The surface this binder covered ran from an aromatic patch, past an arginine, to a pair of proline-bearing loops. It belonged to a carboxyltransferase domain-containing protein from Actinomycetes, and the binder was a 126-residue nanobody.

The target sequence was: MGEEAVLLELGSLDDVLLVHRALAAARPDGLVDLVPAARTVLAVTDARGPALAAVGAWLHTTAERVLRPDGGDAIASAAGASDRPEVVIPVRYDGADLLETAALLGMDADGLVARHTGCVWTVAFSGFAPGFAYLVGGAAWPLEVPRLSVPRTAVPAGAVALAGAFGGVYPRSSPGGWRIIGRTDTVLWDTAADPPARLVPGDRVRFVRVTA

The starting nanobody was: QVQLVESGGGLVQPGGSLRLSCAASGFSIDSEDVYAIGWFRQAPGQGLEAVAAIVGIGGSLYYADSVKGRFTISRDNSKNTLYLQMNSLRAEDTAVYYCAADLPNSPYEGLPFPYWGQGTLVTVSS

Modelled complex:
């Protein structure tokens, strides 16, 4: 296969989100893969793709452009996030951690649900498991949710959860210490779909309360 | 300073085996010092996938369904090293494999697995 890669390390998740969005919008033909993570972006090339030196220059130039003081805001507000329809996820708010999480935040369960459903979430990046998307609410979600002190070995599929400034939905059973506030039957990973992930970076997401 | 350094990647034929190593520094990989530690992978055209992890104080083991029965996660506390034994490899296992850690009282609370290695490429191909 002869694959080669360049890893760009960044100072924060916010930086990763901004830089990855700009890279994806200008992805060169033949690049094998472009992979964000918590502090990094990995670009993979091969003999048929762009040369490794060119990939490296593209990563660094894009990061420098995006991370100067005014560049990131323009890209986040103007870049392709508005092209895809808002994804609506129905949630039964019966999560095991709902009451405790609300109490930690100084509110009751209905208050937390109102905040969660009242926020338009943006997919920051994918990772952790196929179909898992890290959701950020920005200024509309100023809350910080501490993780469980002891993580669960297996969080159930469809679990709707919070941790730190993030929201998310577990598409499959996986380990995790996020606080589970509800559940959904929404399918987040479908190998027959293109793309297989229901949620991709830049998507807008809204949660709606359901009783069934 | 927390560091994770992967090694052991390479080219292997289908049905073959590899063992990945992740040398940790700046913390002990003992379960009491680790909220979770594990292996992630990124295949071409796919999102990051959690492959295997050692979770919580009790050291419960997580495996993705796609690797159960074929991959084994383990650690050697005396060498401060995490391992992934990969057997019966398939073309679909081709990916960059990352070692990642989530530590108690991380200043990055809420951000899952804030500490990552640089990755090691595994290619499964005839």
């Amino acid at each position: 296969m002869g694959e080669e890669a360049v890893l760009l390390e960044l100072g924060s998740l916010d930086d990763v989100l901004l830089v990855h969005r700009a890279l994806a919008a200008a992805r060169p033909d033949g690049l094998v893969d472009l992979v964000p993570a918590a502090r990094t972006v990995l670009a993979v090339t091969d003999a048929r793709g762009p040369a490794l030196a060119a990939v490296g220059a593209w990563l660094h130039t894009t990061a420098e452009r995006v991370l100067r003081p005014d560049g990131g805001d323009a890209i986040a507000s103007a870049a392709g996030a508005s092209d895809r329809p808002e994804v609506v996820i129905p949630v039964r708010y019966d999560g095991a951690d709902l009451l405790e999480t609300a109490a930690l935040l100084g509110m009751d369960a209905d208050g937390l649900v109102a905040r969660h459903t009242g926020c338009v979430w943006t997919v920051a990046f994918s990772g952790f498991a196929p179909g898992f998307a890290y959701l950020v609410g920005g200024a509309a979600w100023p809350l910080e949710v501490p993780r469980l002190s002891v993580p669960r070995t297996a969080v159930p599929a469809g679990a709707v959860a919070l941790a730190g400034a993030f929201g998310g939905v577990y598409p499959r059973s996986s380990p995790g210490g996020w606080r589970i506030i509800g559940r959904t039957d929404t399918v987040l990973w479908d190998t027959a779909a293109d793309p297989p992930a229901r949620l991709v970076p830049g998507d807008r997401v809204r949660f709606v309360r359901v009783t069934a | 300073q927390v560091q994770l350094v992967e090694s052991g990647g390479g080219l292997v034929q289908p049905g073959g085996s590899l063992r990945l190593s992740c040398a940790a520094s700046g913390f002990s990989i003992d379960s009491e010092d680790v909220y979770a530690i594990g292996w992630f992978r990124q295949a071409p055209g796919q999102g990051l996938e959690a492959v295997a992890a050692i979770v919580g104080i009790g050291g419960s083991l997580y495996y993705a369904d796609s690797v159960k029965g074929r991959f084994t996660i383990s650690r050697d506390n005396s060498k401060n090293t995490l391992y992934l034994q990969m057997n019966s490899l398939r073309a679909e296992d081709t990916a960059v494999y990352y070692c990642a850690a989530d530590l108690p009282n991380s200043p990055y609370e809420g951000l899952p697995f804030p500490y990552w290695g640089q990755g090691t490429l595994v290619t499964v191909s005839s």

Numbering was sequential along each chain, with no antibody scheme. Every structure and outcome you will see was computed, not measured.

At the start, the binder's CDR3 laid L111, P112 and F113 against target F166, Y134 and F128, respectively, while its D102 formed a salt bridge with target R147. CDR1 and CDR2 covered the target loops around P151 and P175. Each step mutated the best design so far, which I will call the reference.

We began with F to R at position 113, which seemed to hurt predicted binding. Binder F113 had rested against target F128, and with arginine the model found no reliable pose. A charged group was presumably a poor partner for that ring.

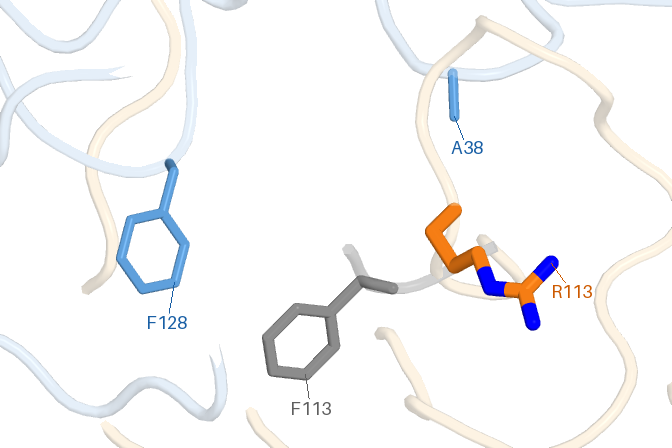
F to R at position 113, overlaid on the earlier pose near target A38 and F128, with the old side chain gray, the new one orange and target residues blue. Here and below, any dashes link polar atoms that lie close in one sampled model; the text counts only contacts that most of the models share.

Next, V to Q at position 55 with F to M at position 113 was a predicted loss for binding. The valine had touched target P151 and P175, and the phenylalanine target F128. This variant could not be placed with confidence, and neither mutation could be blamed alone.

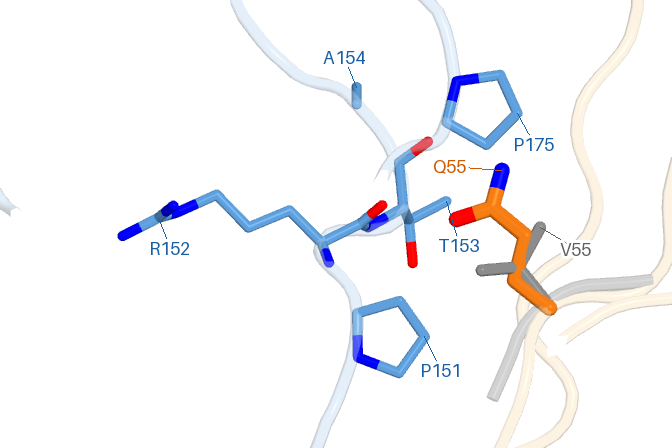
V to Q at position 55, overlaid on the earlier pose near target P151, T153 and P175.

After L to I at position 111, computed affinity turned out far higher. Leucine had touched only target F166; in a shifted pose, isoleucine also reached A38, F125 and Y134. Binder L103 and G110 gained backbone hydrogen bonds to target R147 and W178, and binder P112 met target F128. Branching nearer the backbone may have seated the loop better. This became the reference.

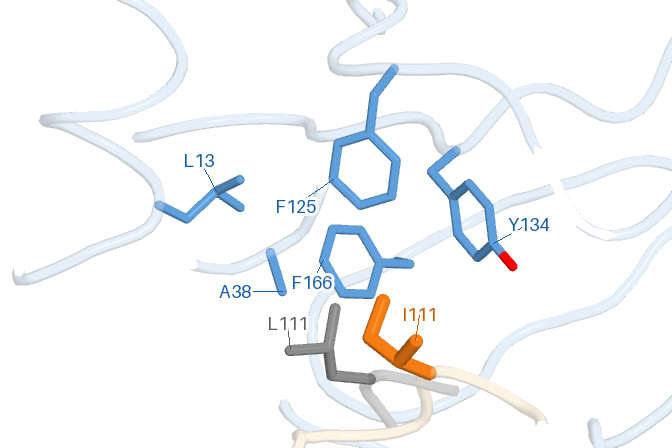
L to I at position 111, with target A38, F125, Y134 and F166.

With F to M at position 113 alone, the binder was predicted to associate far less readily than this new reference. The contact with target F128 gave way to an uncertain pose. Methionine is hydrophobic too, so the ring's shape probably mattered.

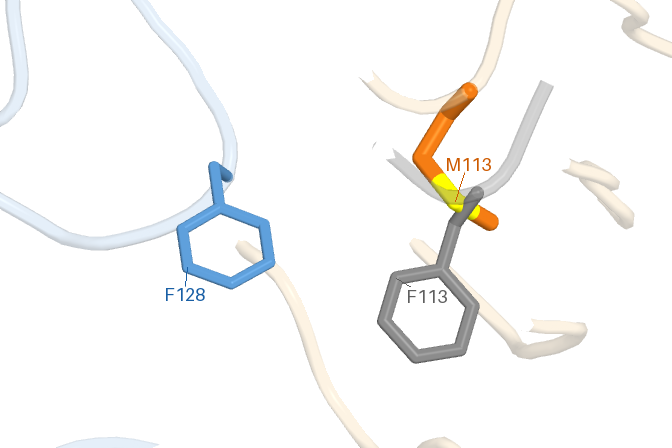
F to M at position 113, beside target F128.

Combining S to T at position 60 with F to Y at position 113 sharply decreased modelled affinity. The serine had hydrogen-bonded to target T153, and the phenylalanine had leaned on target F128. Although the additions were just a methyl and a hydroxyl, no dependable pose emerged to explain the loss.

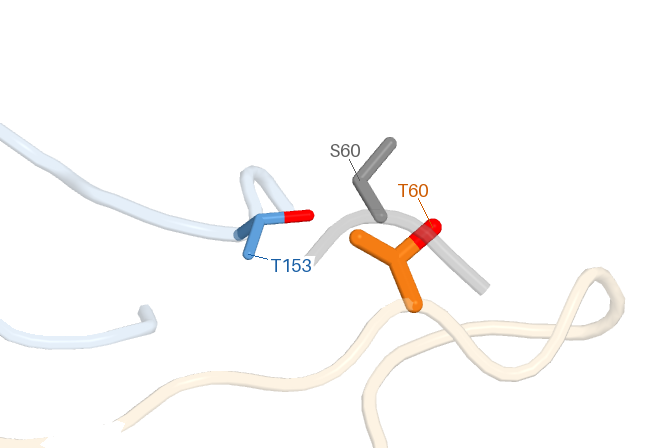
S to T at position 60, beside target T153.

Given G to P at position 110 and P to A at position 114, the nanobody was expected to bind more strongly. Binder P110 kept glycine's backbone hydrogen bond to target W178 and added packing against R147, A163 and F166. Position 114 went from no steady contact to grazing target A51 and A54. Proline may have filled space and stiffened the loop, though neither mutation was tried alone.

As the pose shifted, binder Y35 gained a hydrogen bond to the backbone of target G177, and binder Y108 settled against target A54 and W58. In exchange, binder L103 lost its bond to target R147, and binder I111 left target A38 and F166. Both mutations joined the reference.

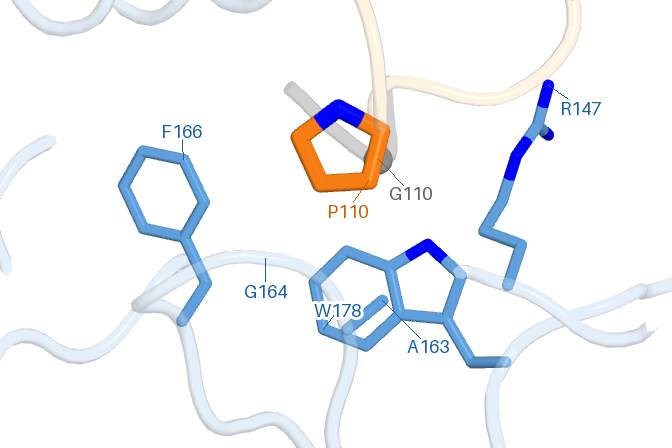
G to P at position 110, with the old binder overlaid on the new pose near target R147, A163, F166 and W178.

Then came Y to D at position 62, which seemed to hurt predicted binding badly. The tyrosine had covered target T153, A154, S174 and P175 and hydrogen-bonded to the backbone of S173. Aspartate, likely too short and polar to span that surface, yielded no trustworthy pose.

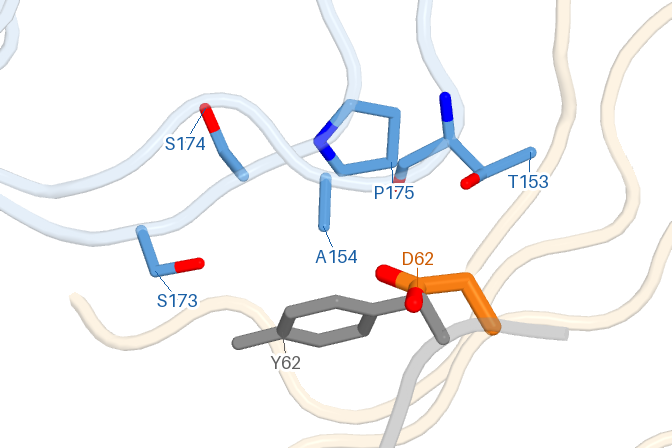
Y to D at position 62, with target T153, A154, S173, S174 and P175.

I to Y at position 111 was a large predicted loss. In the reference, isoleucine nestled against target A53, A54, A57 and Y134; with tyrosine, the binder's placement became uncertain. The phenol ring may have been too bulky for that niche.

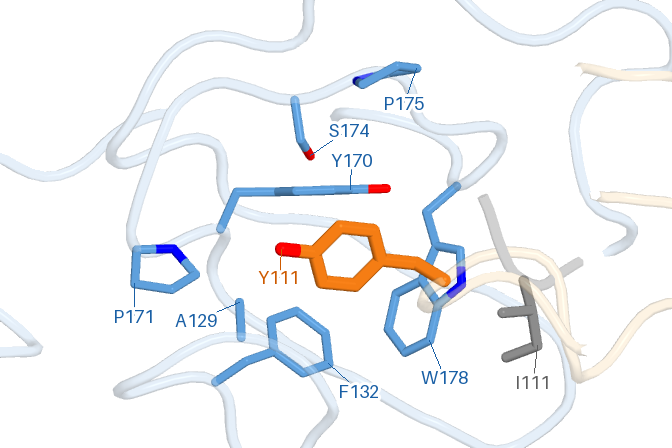
I to Y at position 111, with target F132, Y170, P175 and W178.

Following Y to S at position 108, computed affinity came out far lower. The tyrosine had lain against target P28, A54 and W58, whereas serine, in a shifted pose, only brushed E144, P146 and G164. Binder E109 lost its salt bridge to target R147, and binder I111 traded target A53 and A54 for A38. The ring apparently helped anchor the whole loop.

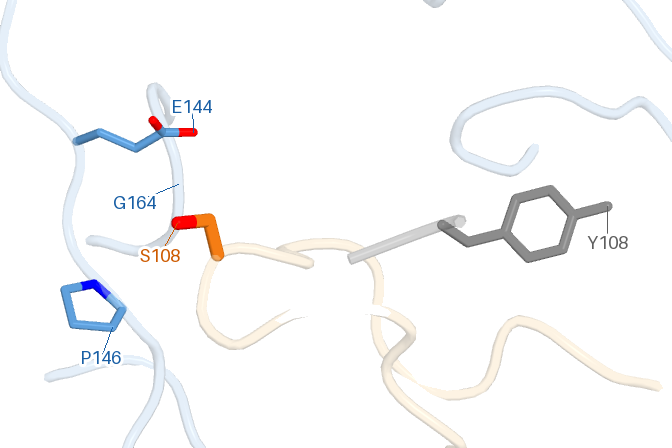
Y to S at position 108, with the old binder overlaid on the new pose near target E144, P146 and G164.

The variant with P to M at position 112 was predicted to associate less readily than the reference. Methionine kept proline's contacts with target F128 and Y134, added F132, Y170 and W178, and made a backbone hydrogen bond to Y134. So the contacts did not explain the result; perhaps proline's rigidity was worth more.

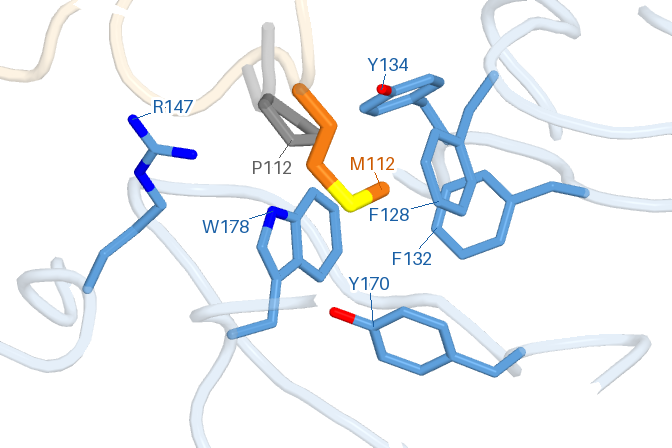
P to M at position 112, with target F128, F132, Y134, Y170 and W178.

Together, L to W at position 61 and Y to W at position 108 greatly decreased modelled affinity. Either residue at 61 merely skimmed target T153. At 108, tryptophan gave up target P28, A54 and W58 and found no lasting partner, making it the likelier cause, although this step did not separate the two.

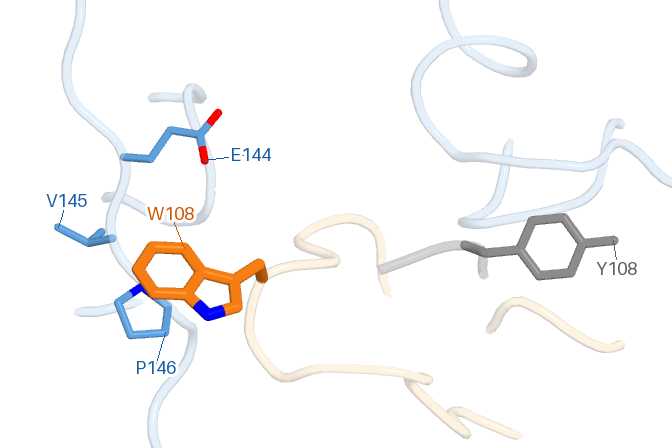
Y to W at position 108, with the old binder overlaid on the new pose near target E144, V145 and P146.

With V to T at position 55 and P to I at position 107, the nanobody was expected to bind much less strongly. Threonine exchanged packing on target P151, T153 and P175 for a hydrogen bond to T153. Where proline had grazed target W58, isoleucine met P146 and bonded backbone to backbone with R147. The pose moved, taking binder Y108 from target A54 and W58 to E144, V145 and P146, and breaking the bond between binder Y35 and target G177. The new contacts apparently could not repay the old.

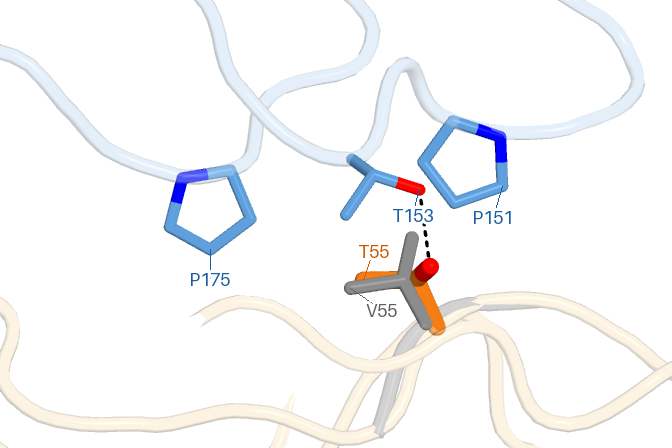
V to T at position 55, with the old binder overlaid on the new pose near target P151, T153 and P175.

Y to R at position 62 appeared to damage predicted binding severely. The tyrosine's fit against the target loops at T153 and P175 gave way to no convincing pose. Since both charges had now fared badly here, this surface probably favored a flat, neutral side chain.

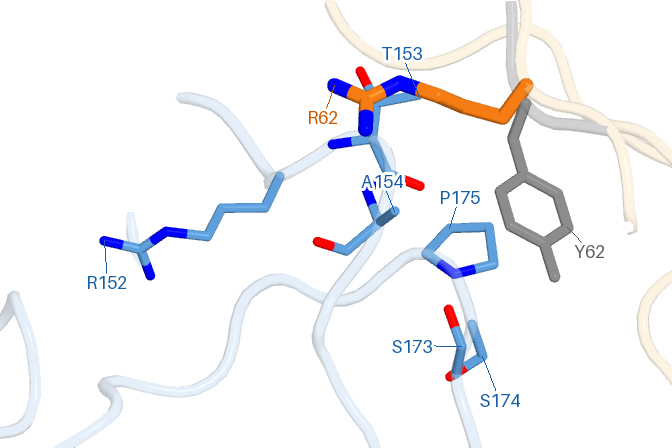
Y to R at position 62, overlaid on the earlier pose near target R152, T153, S173 and P175.

Y to F at position 35 with S to M at position 60 was a heavy loss for computed binding. Phenylalanine still touched target R147 and P151, but without the hydroxyl it lost the hydrogen bonds to the backbone of L148 and G177. Methionine hardly met target T153, where serine had packed, and binder P112 lost target Y134. Either mutation could have contributed.

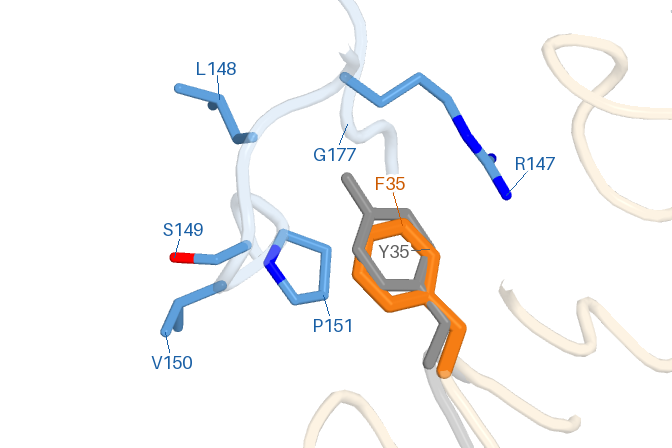
Y to F at position 35, with target R147, L148, P151 and G177.

After I to A at position 111, predicted affinity proved far lower. Alanine lost target A53, A54 and A57 and only brushed Y134 and R147. In the shifted pose, binder Y108 left target A54 and W58 for L7, binder Y35 lost its bond to target G177, and binder E49 met target R172. With leucine, tyrosine and alanine all trailing isoleucine, both size and shape seemed to count.

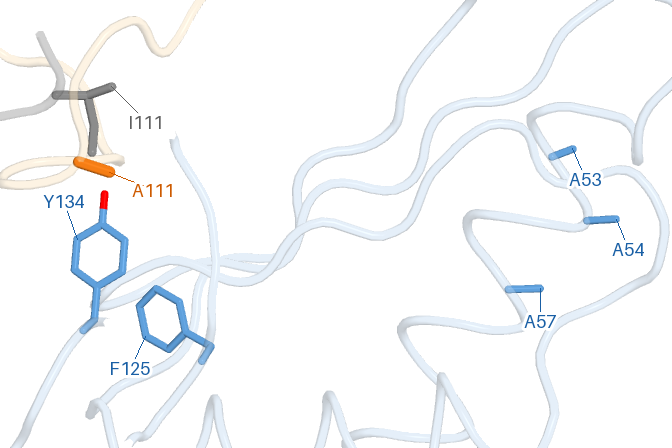
I to A at position 111, with target A53, A54, A57, F125 and Y134.

Carrying P to S at position 110, the binder was modelled as associating less readily. Serine kept target A163 and the bond to W178, and added a hydrogen bond to the backbone of G164, but surrendered packing on R147 and F166. Among other changes, binder E109 swapped its salt bridge with target R147 for a backbone hydrogen bond. Proline's ring plausibly supported its neighbors as well as making contacts itself.

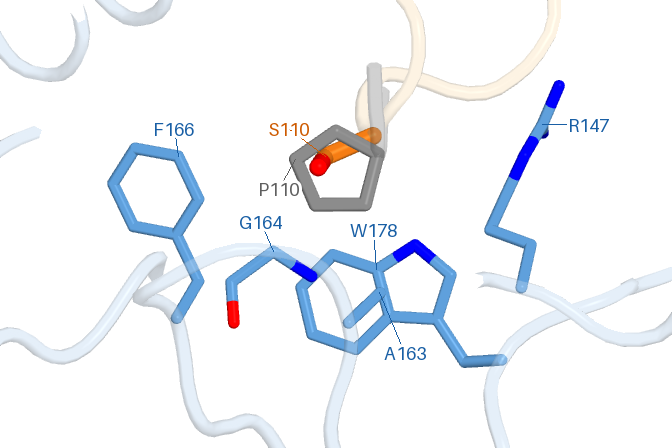
P to S at position 110, with target R147, A163, G164, F166 and W178.

V to W at position 55 plus Y to F at position 108 steeply decreased predicted affinity. The valine had sat against target P151, T153 and P175, and the tyrosine against target P28, A54 and W58. Without a reliable pose, possible crowding at 55 could not be told apart from the missing hydroxyl at 108.

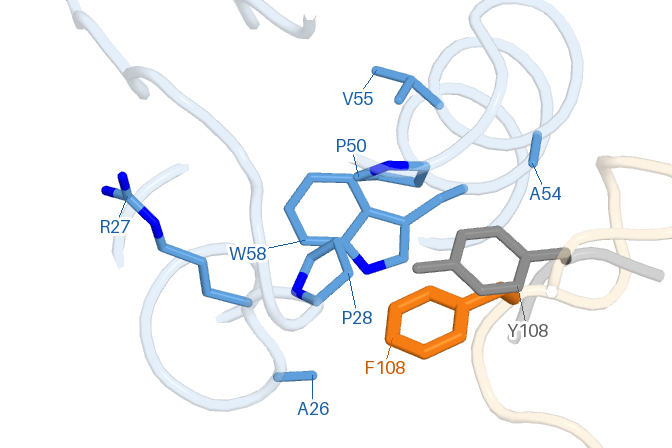
Y to F at position 108, overlaid on the earlier pose near target P28, A54 and W58.

The best design overall therefore carried L to I at position 111, G to P at position 110 and P to A at position 114. Its predicted binding was far better than at the start, with a moderately confident interface.

Its sequence was: QVQLVESGGGLVQPGGSLRLSCAASGFSIDSEDVYAIGWFRQAPGQGLEAVAAIVGIGGSLYYADSVKGRFTISRDNSKNTLYLQMNSLRAEDTAVYYCAADLPNSPYEPIPFAYWGQGTLVTVSS

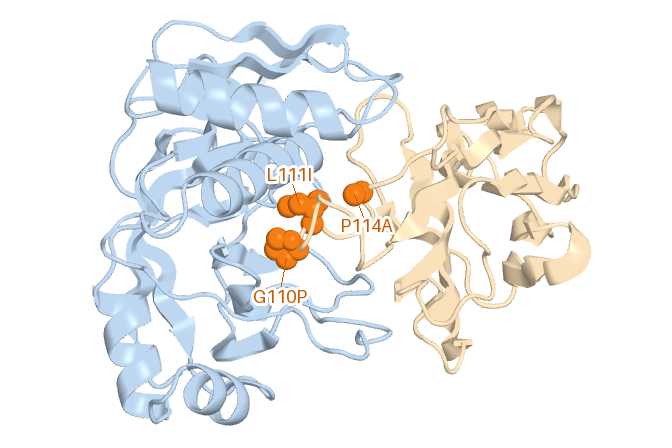
The whole final complex, with the target pale blue, the binder pale orange and side chains that differ from the start as orange spheres.

So what did this target want? The predictions favored a firm, closely fitted CDR3: tyrosine at 108 against target W58, prolines at 110 and 112, isoleucine at 111 between the target's helical alanines and Y134, and phenylalanine at 113 on target F128. Binder D102 and E109 paired with target R147, though neither was varied. Outside CDR3, the predictions favored tyrosine at 62 and, on the weaker evidence of paired mutations, tyrosine at 35, valine at 55 and serine at 60. They argued against putting charges at 62 or 113, resizing 108 or 111, and giving up the prolines at 110 and 112, even for an extra hydrogen bond.